Mutating a nanobody against a Bartonella TusA family protein

The target is a sulfurtransferase of the TusA family from an unclassified Bartonella.

Target sequence, possibly one domain of the protein: MAGFLKPIIYDLRGLKCPMPILKTARRLKNLASGDRLTILSDDPLAEQDFKDLCCKYHLKFDYHHRTGHIAFTIIVT

Starting nanobody: QVQLQESGGGLVQPGGSLRLSCAASGSSSDFLLMGWYRQPPGKQREWVATISYREREHYADSVKGRFAISRDNAKNTVYLQMNDLKPEDTAVYYCNAFTLSGESWGQGTQVTVSS

Computed backbone of the complex, before any changes:
Amino acid sequence: MAGFLKPIIYDLRGLKCPMPILKTARRLKNLASGDRLTILSDDPLAEQDFKDLCCKYHLKFDYHHRTGHIAFTIIVT
Amino acid sequence: QVQLQESGGGLVQPGGSLRLSCAASGSSSDFLLMGWYRQPPGKQREWVATISYREREHYADSVKGRFAISRDNAKNTVYLQMNDLKPEDTAVYYCNAFTLSGESWGQGTQVTVSS
């Protein structure tokens, strides 16, 4: 049985840098280890900021490009 | 606890320049993002500029081309070079730092631009 925790969706489309990364960092503080946060962002600069955040804090992540935005999933550790 | 101390504010004429400094001290200074906010008289605090630990810079539209943010990793200090200052830049300027565990604020430094 492959059961994944349902991700919390955080829709940050319409926001420009640095707001997507700032709001993501603030949201992560309120999550428990093992929670999944999926951020939606349509700012082309945000993808690298999310990757940098995950690299700095050794967080696992995945992402998918969709029409007009990115869906970036972070696993809280 | 992490402490942020701003310095470099003052009174300056329109068209002048100031350089603000924000020194971080305390147990850990492993910040994801550092930046500057300002609170003009009678207004809400507004974002000014941010620099990431990878030194990516972002600026509010109202200050692009006039302000420059930088970081000295050896001194754990962030700077805001403010050029071509205008009366509307008058505010208390606050340093801000983000880590995954928390957000820290300085106590502020006053910048007054007056003819």

The site is mostly helical. It combines a hydrophobic stretch (target Cys17, Pro18, Ile21 and Leu22), an acidic patch (Asp49 and Asp52), the basic Arg26, Lys29 and Lys56, and the aromatic Tyr57. Numbering runs sequentially along each chain, not by an antibody scheme. All structures and binding changes here are computational predictions, not observations. Each step mutates the baseline, the best nanobody so far, and only improvements carry forward.

The first step is E103R in CDR3, where Glu103 forms a salt bridge with target Arg26. The variant ranks worse. It yields no reliable pose, but repulsion between the two arginines is a plausible cause.

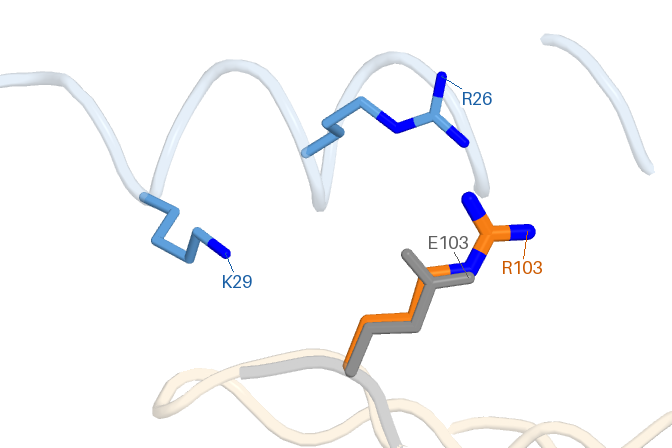
E103R beside target Arg26 and Lys29, with the old side chain gray, the new one orange and target residues blue. In every panel, a dashed line is a polar contact in that particular model; the text counts only contacts that most of the models share.

D30W+F31D alters CDR1, where Asp30 pairs with target Lys56 and Phe31 grazes target Lys56 and Tyr57. The pair is predicted to weaken binding. Its placement is uncertain, so the loss of the salt bridge is only a possible explanation.

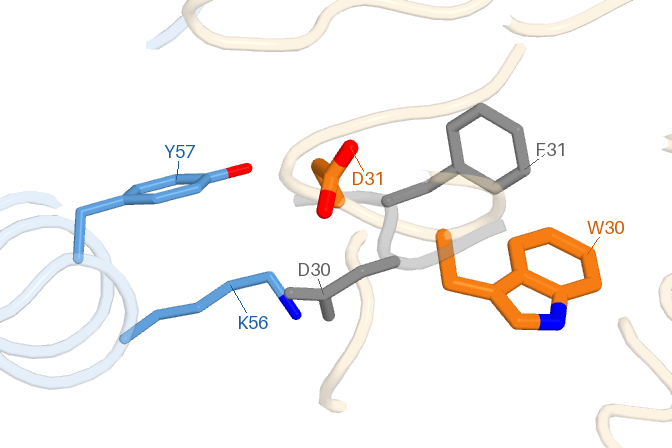
D30W+F31D near target Lys56 and Tyr57.

R56L+L100Y spans two loops. In CDR2, Arg56 lies against target Gln48 and pairs with target Asp52. In CDR3, Leu100 touches target Leu28 and Tyr57, with a backbone hydrogen bond to the latter. This variant ranks far worse and cannot be placed reliably. Lost charge pairing, crowding by the tyrosine, or both could be responsible.

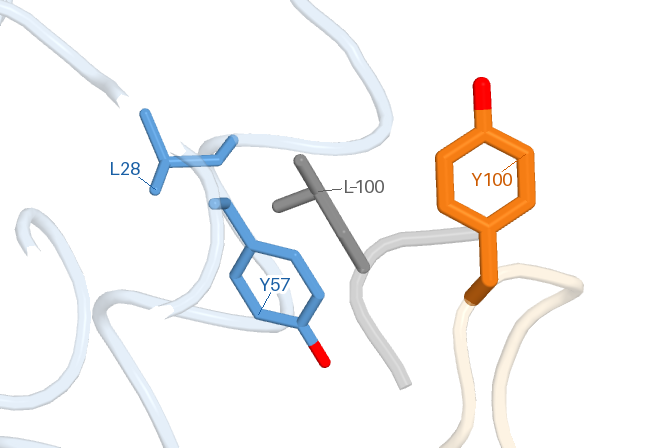
L100Y laid onto the earlier design's pose, with target Leu28 and Tyr57.

H58M+L100M replaces that same leucine along with CDR2 His58, which rests on target Cys17 and Pro18. The combination is predicted to be neutral. Met58 keeps both contacts, while Met100 retains only packing against target Tyr57. Flexible nonpolar chains seem to be passable substitutes.

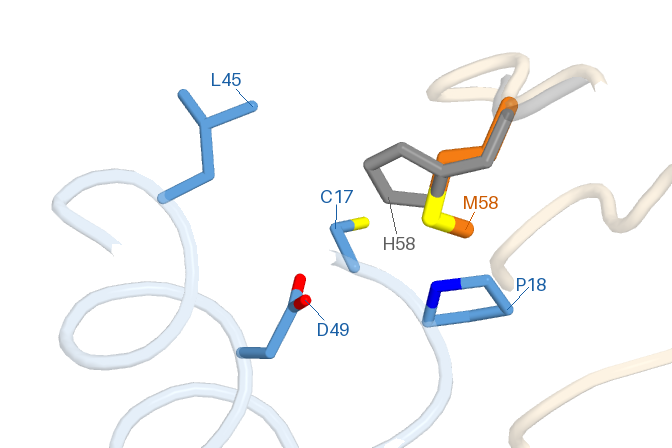
H58M with target Cys17, Pro18, Leu45 and Asp49.

Next comes Y53F+S101A. CDR2 Tyr53 lies against target Asp52 and Lys56 and hydrogen bonds to the Asp52 backbone, while CDR3 Ser101 brushes target Lys29. The variant ranks about the same. Ala101 stays peripheral, and Phe53 keeps the packing without the hydrogen bond, suggesting that the hydroxyl is dispensable.

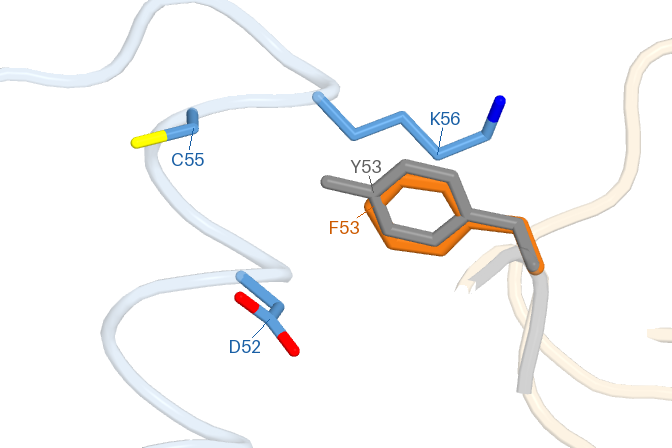
Y53F with target Asp52, Cys55 and Lys56.

H58Y changes only the histidine resting on target Cys17 and Pro18. It is predicted to strengthen binding and becomes the baseline. Tyr58 preserves both contacts and adds a hydrogen bond to target Asp49, while binder Thr99 gains a backbone hydrogen bond to target Tyr57. Tyrosine probably suits this spot because its ring covers nonpolar surface while its hydroxyl reaches a carboxylate.

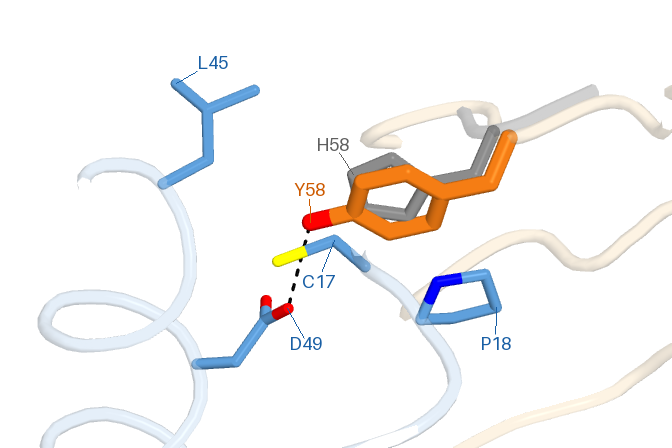
H58Y with target Cys17, Pro18, Leu45 and Asp49.

R54K+G102S replaces CDR2 Arg54, now salt-bridged to target Asp52, and CDR3 Gly102, which skims target Lys29. The pair ranks better and carries forward. Lys54 touches target Asp52 without the salt bridge, and binder Thr99 loses its new bond. Meanwhile, binder Leu100 and Glu103 gain contacts with target Leu59 and Lys29, respectively. CDR3 may settle differently, but these contacts do not clearly explain the gain.

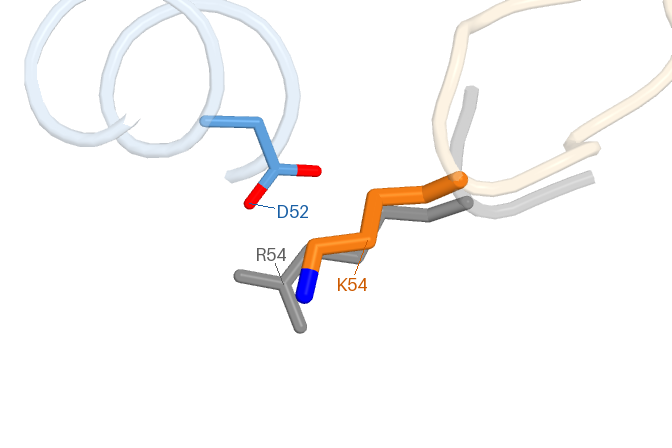
R54K beside target Asp52.

F98L+T99D changes neighbors in CDR3: Phe98 covers target Leu22, Ala25 and Arg26, and Thr99 scarcely reaches target Tyr57. Together they are expected to enhance affinity, and both join the baseline. Leu98 keeps all three partners, and Asp99 stays marginal. Binder Asp30 gains a backbone hydrogen bond to target Lys56, and binder Arg56 and Leu100 reach target Gln48 and Ala25, respectively. Binder Glu103 loses packing, and the contact with target Leu59 disappears. A smaller side chain may seat better against the helix, or the added acid may suit nearby target Lys29; this step cannot separate the two.

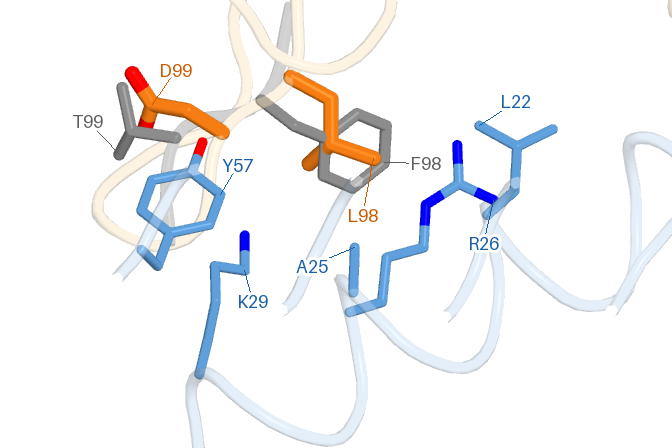
F98L+T99D with target Leu22, Ala25, Arg26, Lys29 and Tyr57.

Y58K+D99E replaces the tyrosine spanning target Cys17, Pro18 and Asp49, and the aspartate grazing target Lys29 and Tyr57. It is predicted to be strongly deleterious. Lys58 forms a salt bridge with target Asp49 and a hydrogen bond to the backbone of target Leu45, but leaves target Pro18. Glu99 makes little contact, and binder Leu33, Thr50 and Leu98 each lose a packing partner. The new polar bonds apparently cannot repay the lost packing.

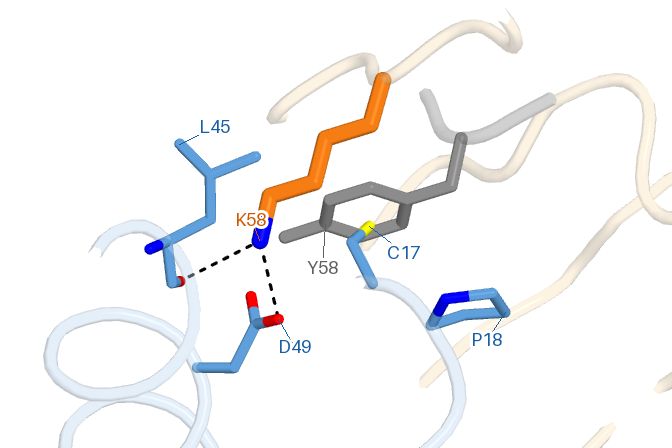
Y58K with target Cys17, Pro18, Leu45 and Asp49.

L33W+Y58K combines the same tyrosine replacement with a change at CDR1 Leu33, which touches target Ile21 and Leu22. The result ranks far worse. Trp33 trades target Leu22 for Asp49, Lys58 makes the same polar bonds, and framework Tyr37 loses a hydrogen bond to target Arg26. Both lysine variants lose packing on target Pro18, a likely shared cause, though neither isolates it.

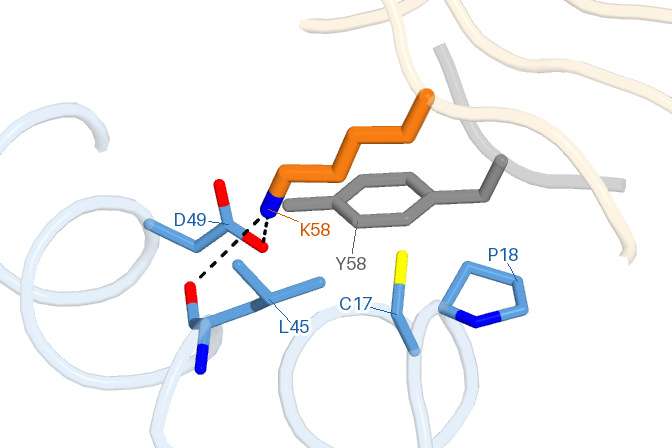
Y58K among target Cys17, Pro18, Leu45 and Asp49.

T50S+L98Q alters CDR2 Thr50, which contacts target Pro18, and the leucine lying across target Leu22, Ala25 and Arg26. It is expected to reduce affinity sharply. Ser50 hardly reaches the proline, and Gln98 keeps only target Leu22, hydrogen bonding to its backbone. Thinner nonpolar packing probably outweighs a new salt bridge between binder Asp61 and target Lys16.

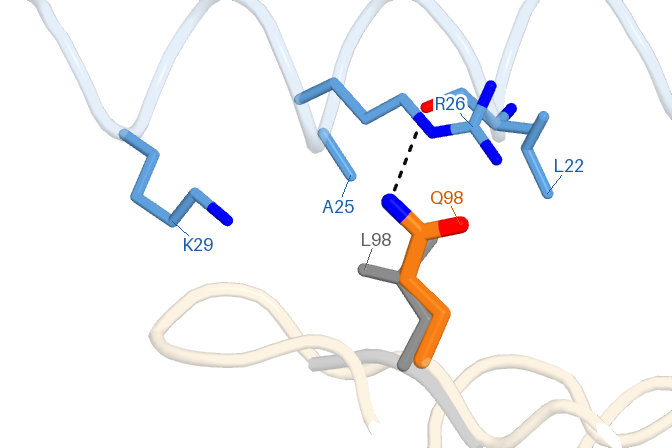
L98Q with target Leu22, Ala25, Arg26 and Lys29.

In D30S+S101A, the outgoing Asp30 holds target Lys56 through a salt bridge and a backbone hydrogen bond, while Ser101 brushes target Lys29. The predicted effect is neutral, so the baseline stands. Ser30 keeps the backbone bond and swaps the salt bridge for another hydrogen bond, which may compensate. Ala101 again stays peripheral.

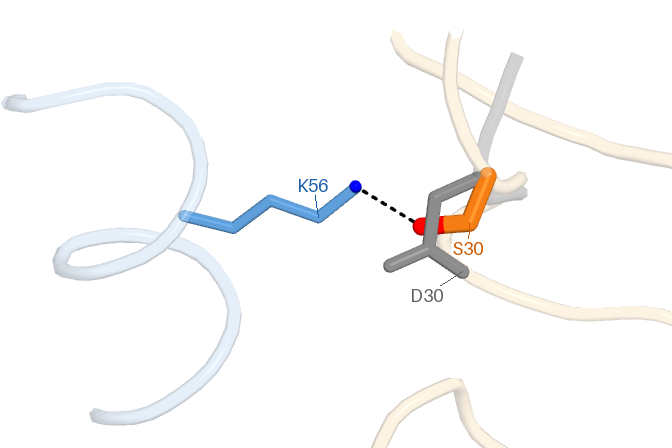
D30S beside target Lys56.

L32V+Y58F changes CDR1 Leu32, nestled against target Leu53, Lys56 and Tyr57, and the tyrosine bonded to target Asp49. Binding is predicted to weaken greatly. Val32 keeps its partners, whereas Phe58 retains target Cys17 and Pro18 but loses Asp49. Binder Arg56 also loses its salt bridge to target Asp52, and binder Leu98 leaves target Leu22. The missing hydroxyl is a likely cause, although the shorter valine may contribute.

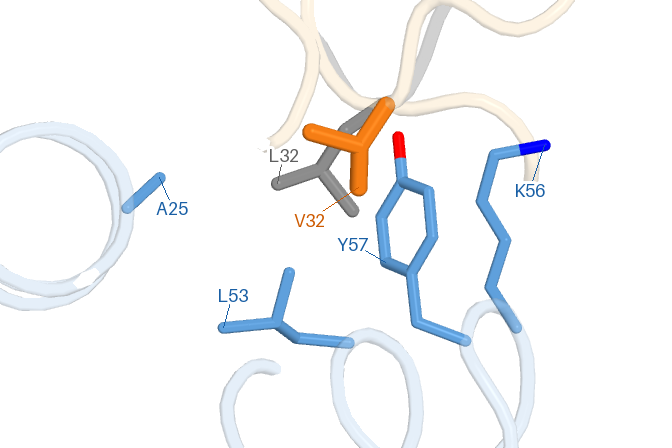
L32V with target Ala25, Leu53, Lys56 and Tyr57.

Y53H exchanges the ring lying against target Asp52 and Lys56. It ranks about level with the baseline. Like phenylalanine, His53 keeps both packing contacts without the hydrogen bond, which suggests that the ring is what counts.

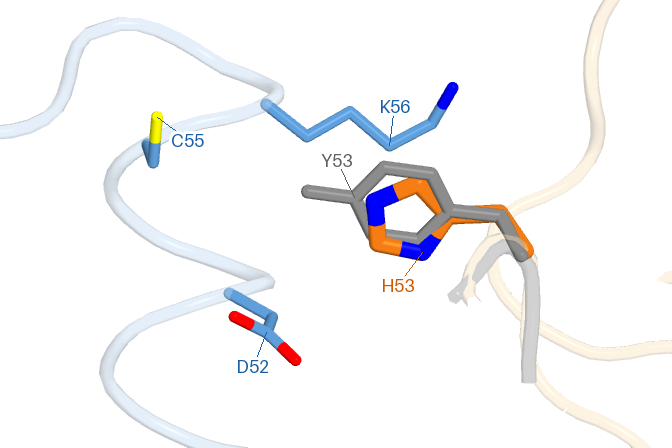
Y53H with target Asp52, Cys55 and Lys56.

L33I+L100F replaces two leucines: Leu33 on target Ile21 and Leu22, and Leu100 on target Ala25, Leu28 and Tyr57. The pair is predicted to be deleterious. Ile33 keeps its partners, Phe100 trades target Ala25 for Leu59, and binder Glu103 gains a salt bridge to target Lys29. Shape may matter, but the contacts offer no clear explanation.

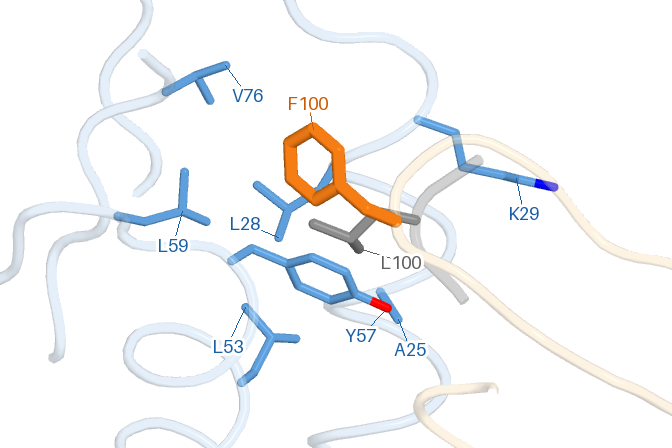
L100F with target residues including Ala25, Leu28, Tyr57 and Leu59.

Y58V replaces only the tyrosine touching target Cys17, Pro18 and Asp49. It ranks far worse. Val58 contacts just the cysteine, apparently too short to cover the proline and unable to hydrogen bond with the aspartate.

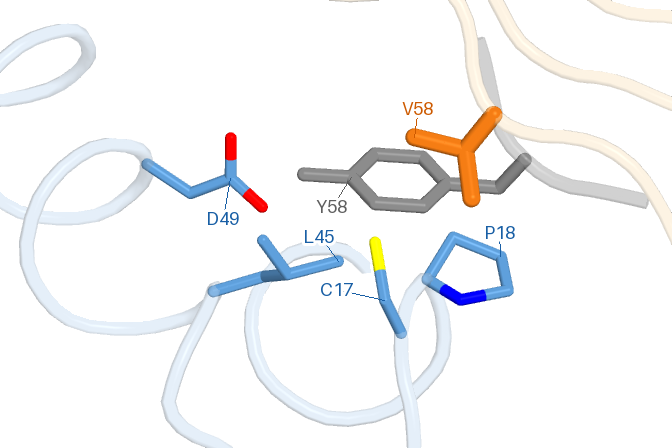
Y58V with target Cys17, Pro18, Leu45 and Asp49.

Y53R substitutes arginine for the ring against target Asp52 and Lys56. It is expected to reduce affinity. Arg53 loses the aspartate contact and sits close to the lysine, so like charges probably repel where uncharged rings are tolerated.

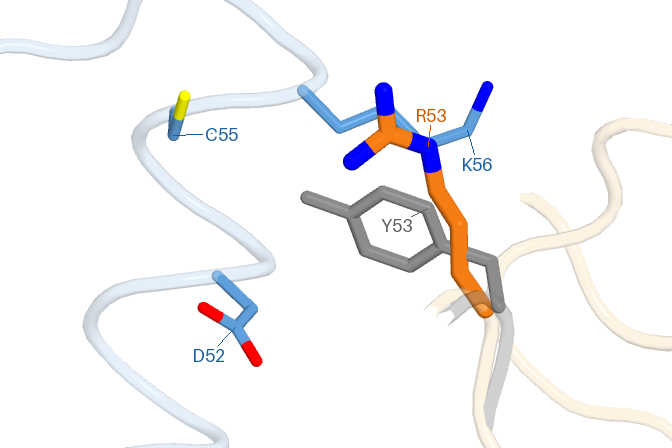
Y53R with target Asp52, Cys55 and Lys56.

The best design carries R54K+H58Y+F98L+T99D+G102S. It ranks far better than the start, and its interface is predicted with confidence.

Final sequence: QVQLQESGGGLVQPGGSLRLSCAASGSSSDFLLMGWYRQPPGKQREWVATISYKEREYYADSVKGRFAISRDNAKNTVYLQMNDLKPEDTAVYYCNALDLSSESWGQGTQVTVSS

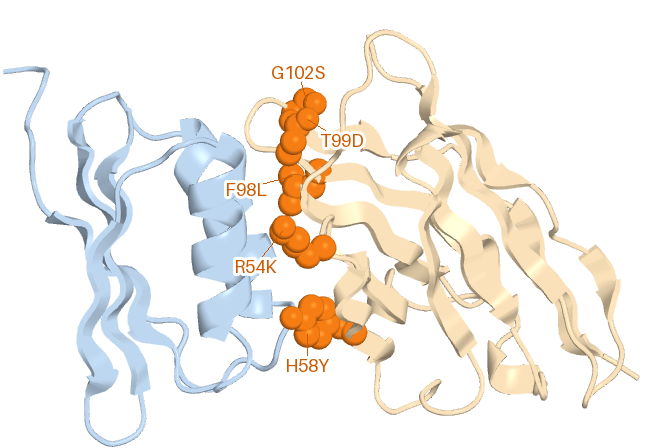
The final complex, with the target pale blue, the binder pale orange and side chains that differ from the start as orange spheres.

The predictions favor a binder that covers this target's nonpolar surface while meeting the adjacent charges. The clearest preference is tyrosine at binder position 58, covering target Cys17 and Pro18 and hydrogen bonding to target Asp49. Binder Trp47 and Thr50 add packing around the proline, and leucines at 32, 33, 98 and 100 line the helices, although the evidence for those leucines comes from paired mutations.

Around this core, the predictions favor binder Arg56 facing the acidic patch, Glu103 opposite target Arg26, an uncharged ring at 53, and aspartate or serine at 30 to engage target Lys56. They disfavor arginine at 53 or 103, a short side chain at 58, and combinations that put bulky aromatics at 30, 33 or 100 or give up nonpolar packing for new polar bonds.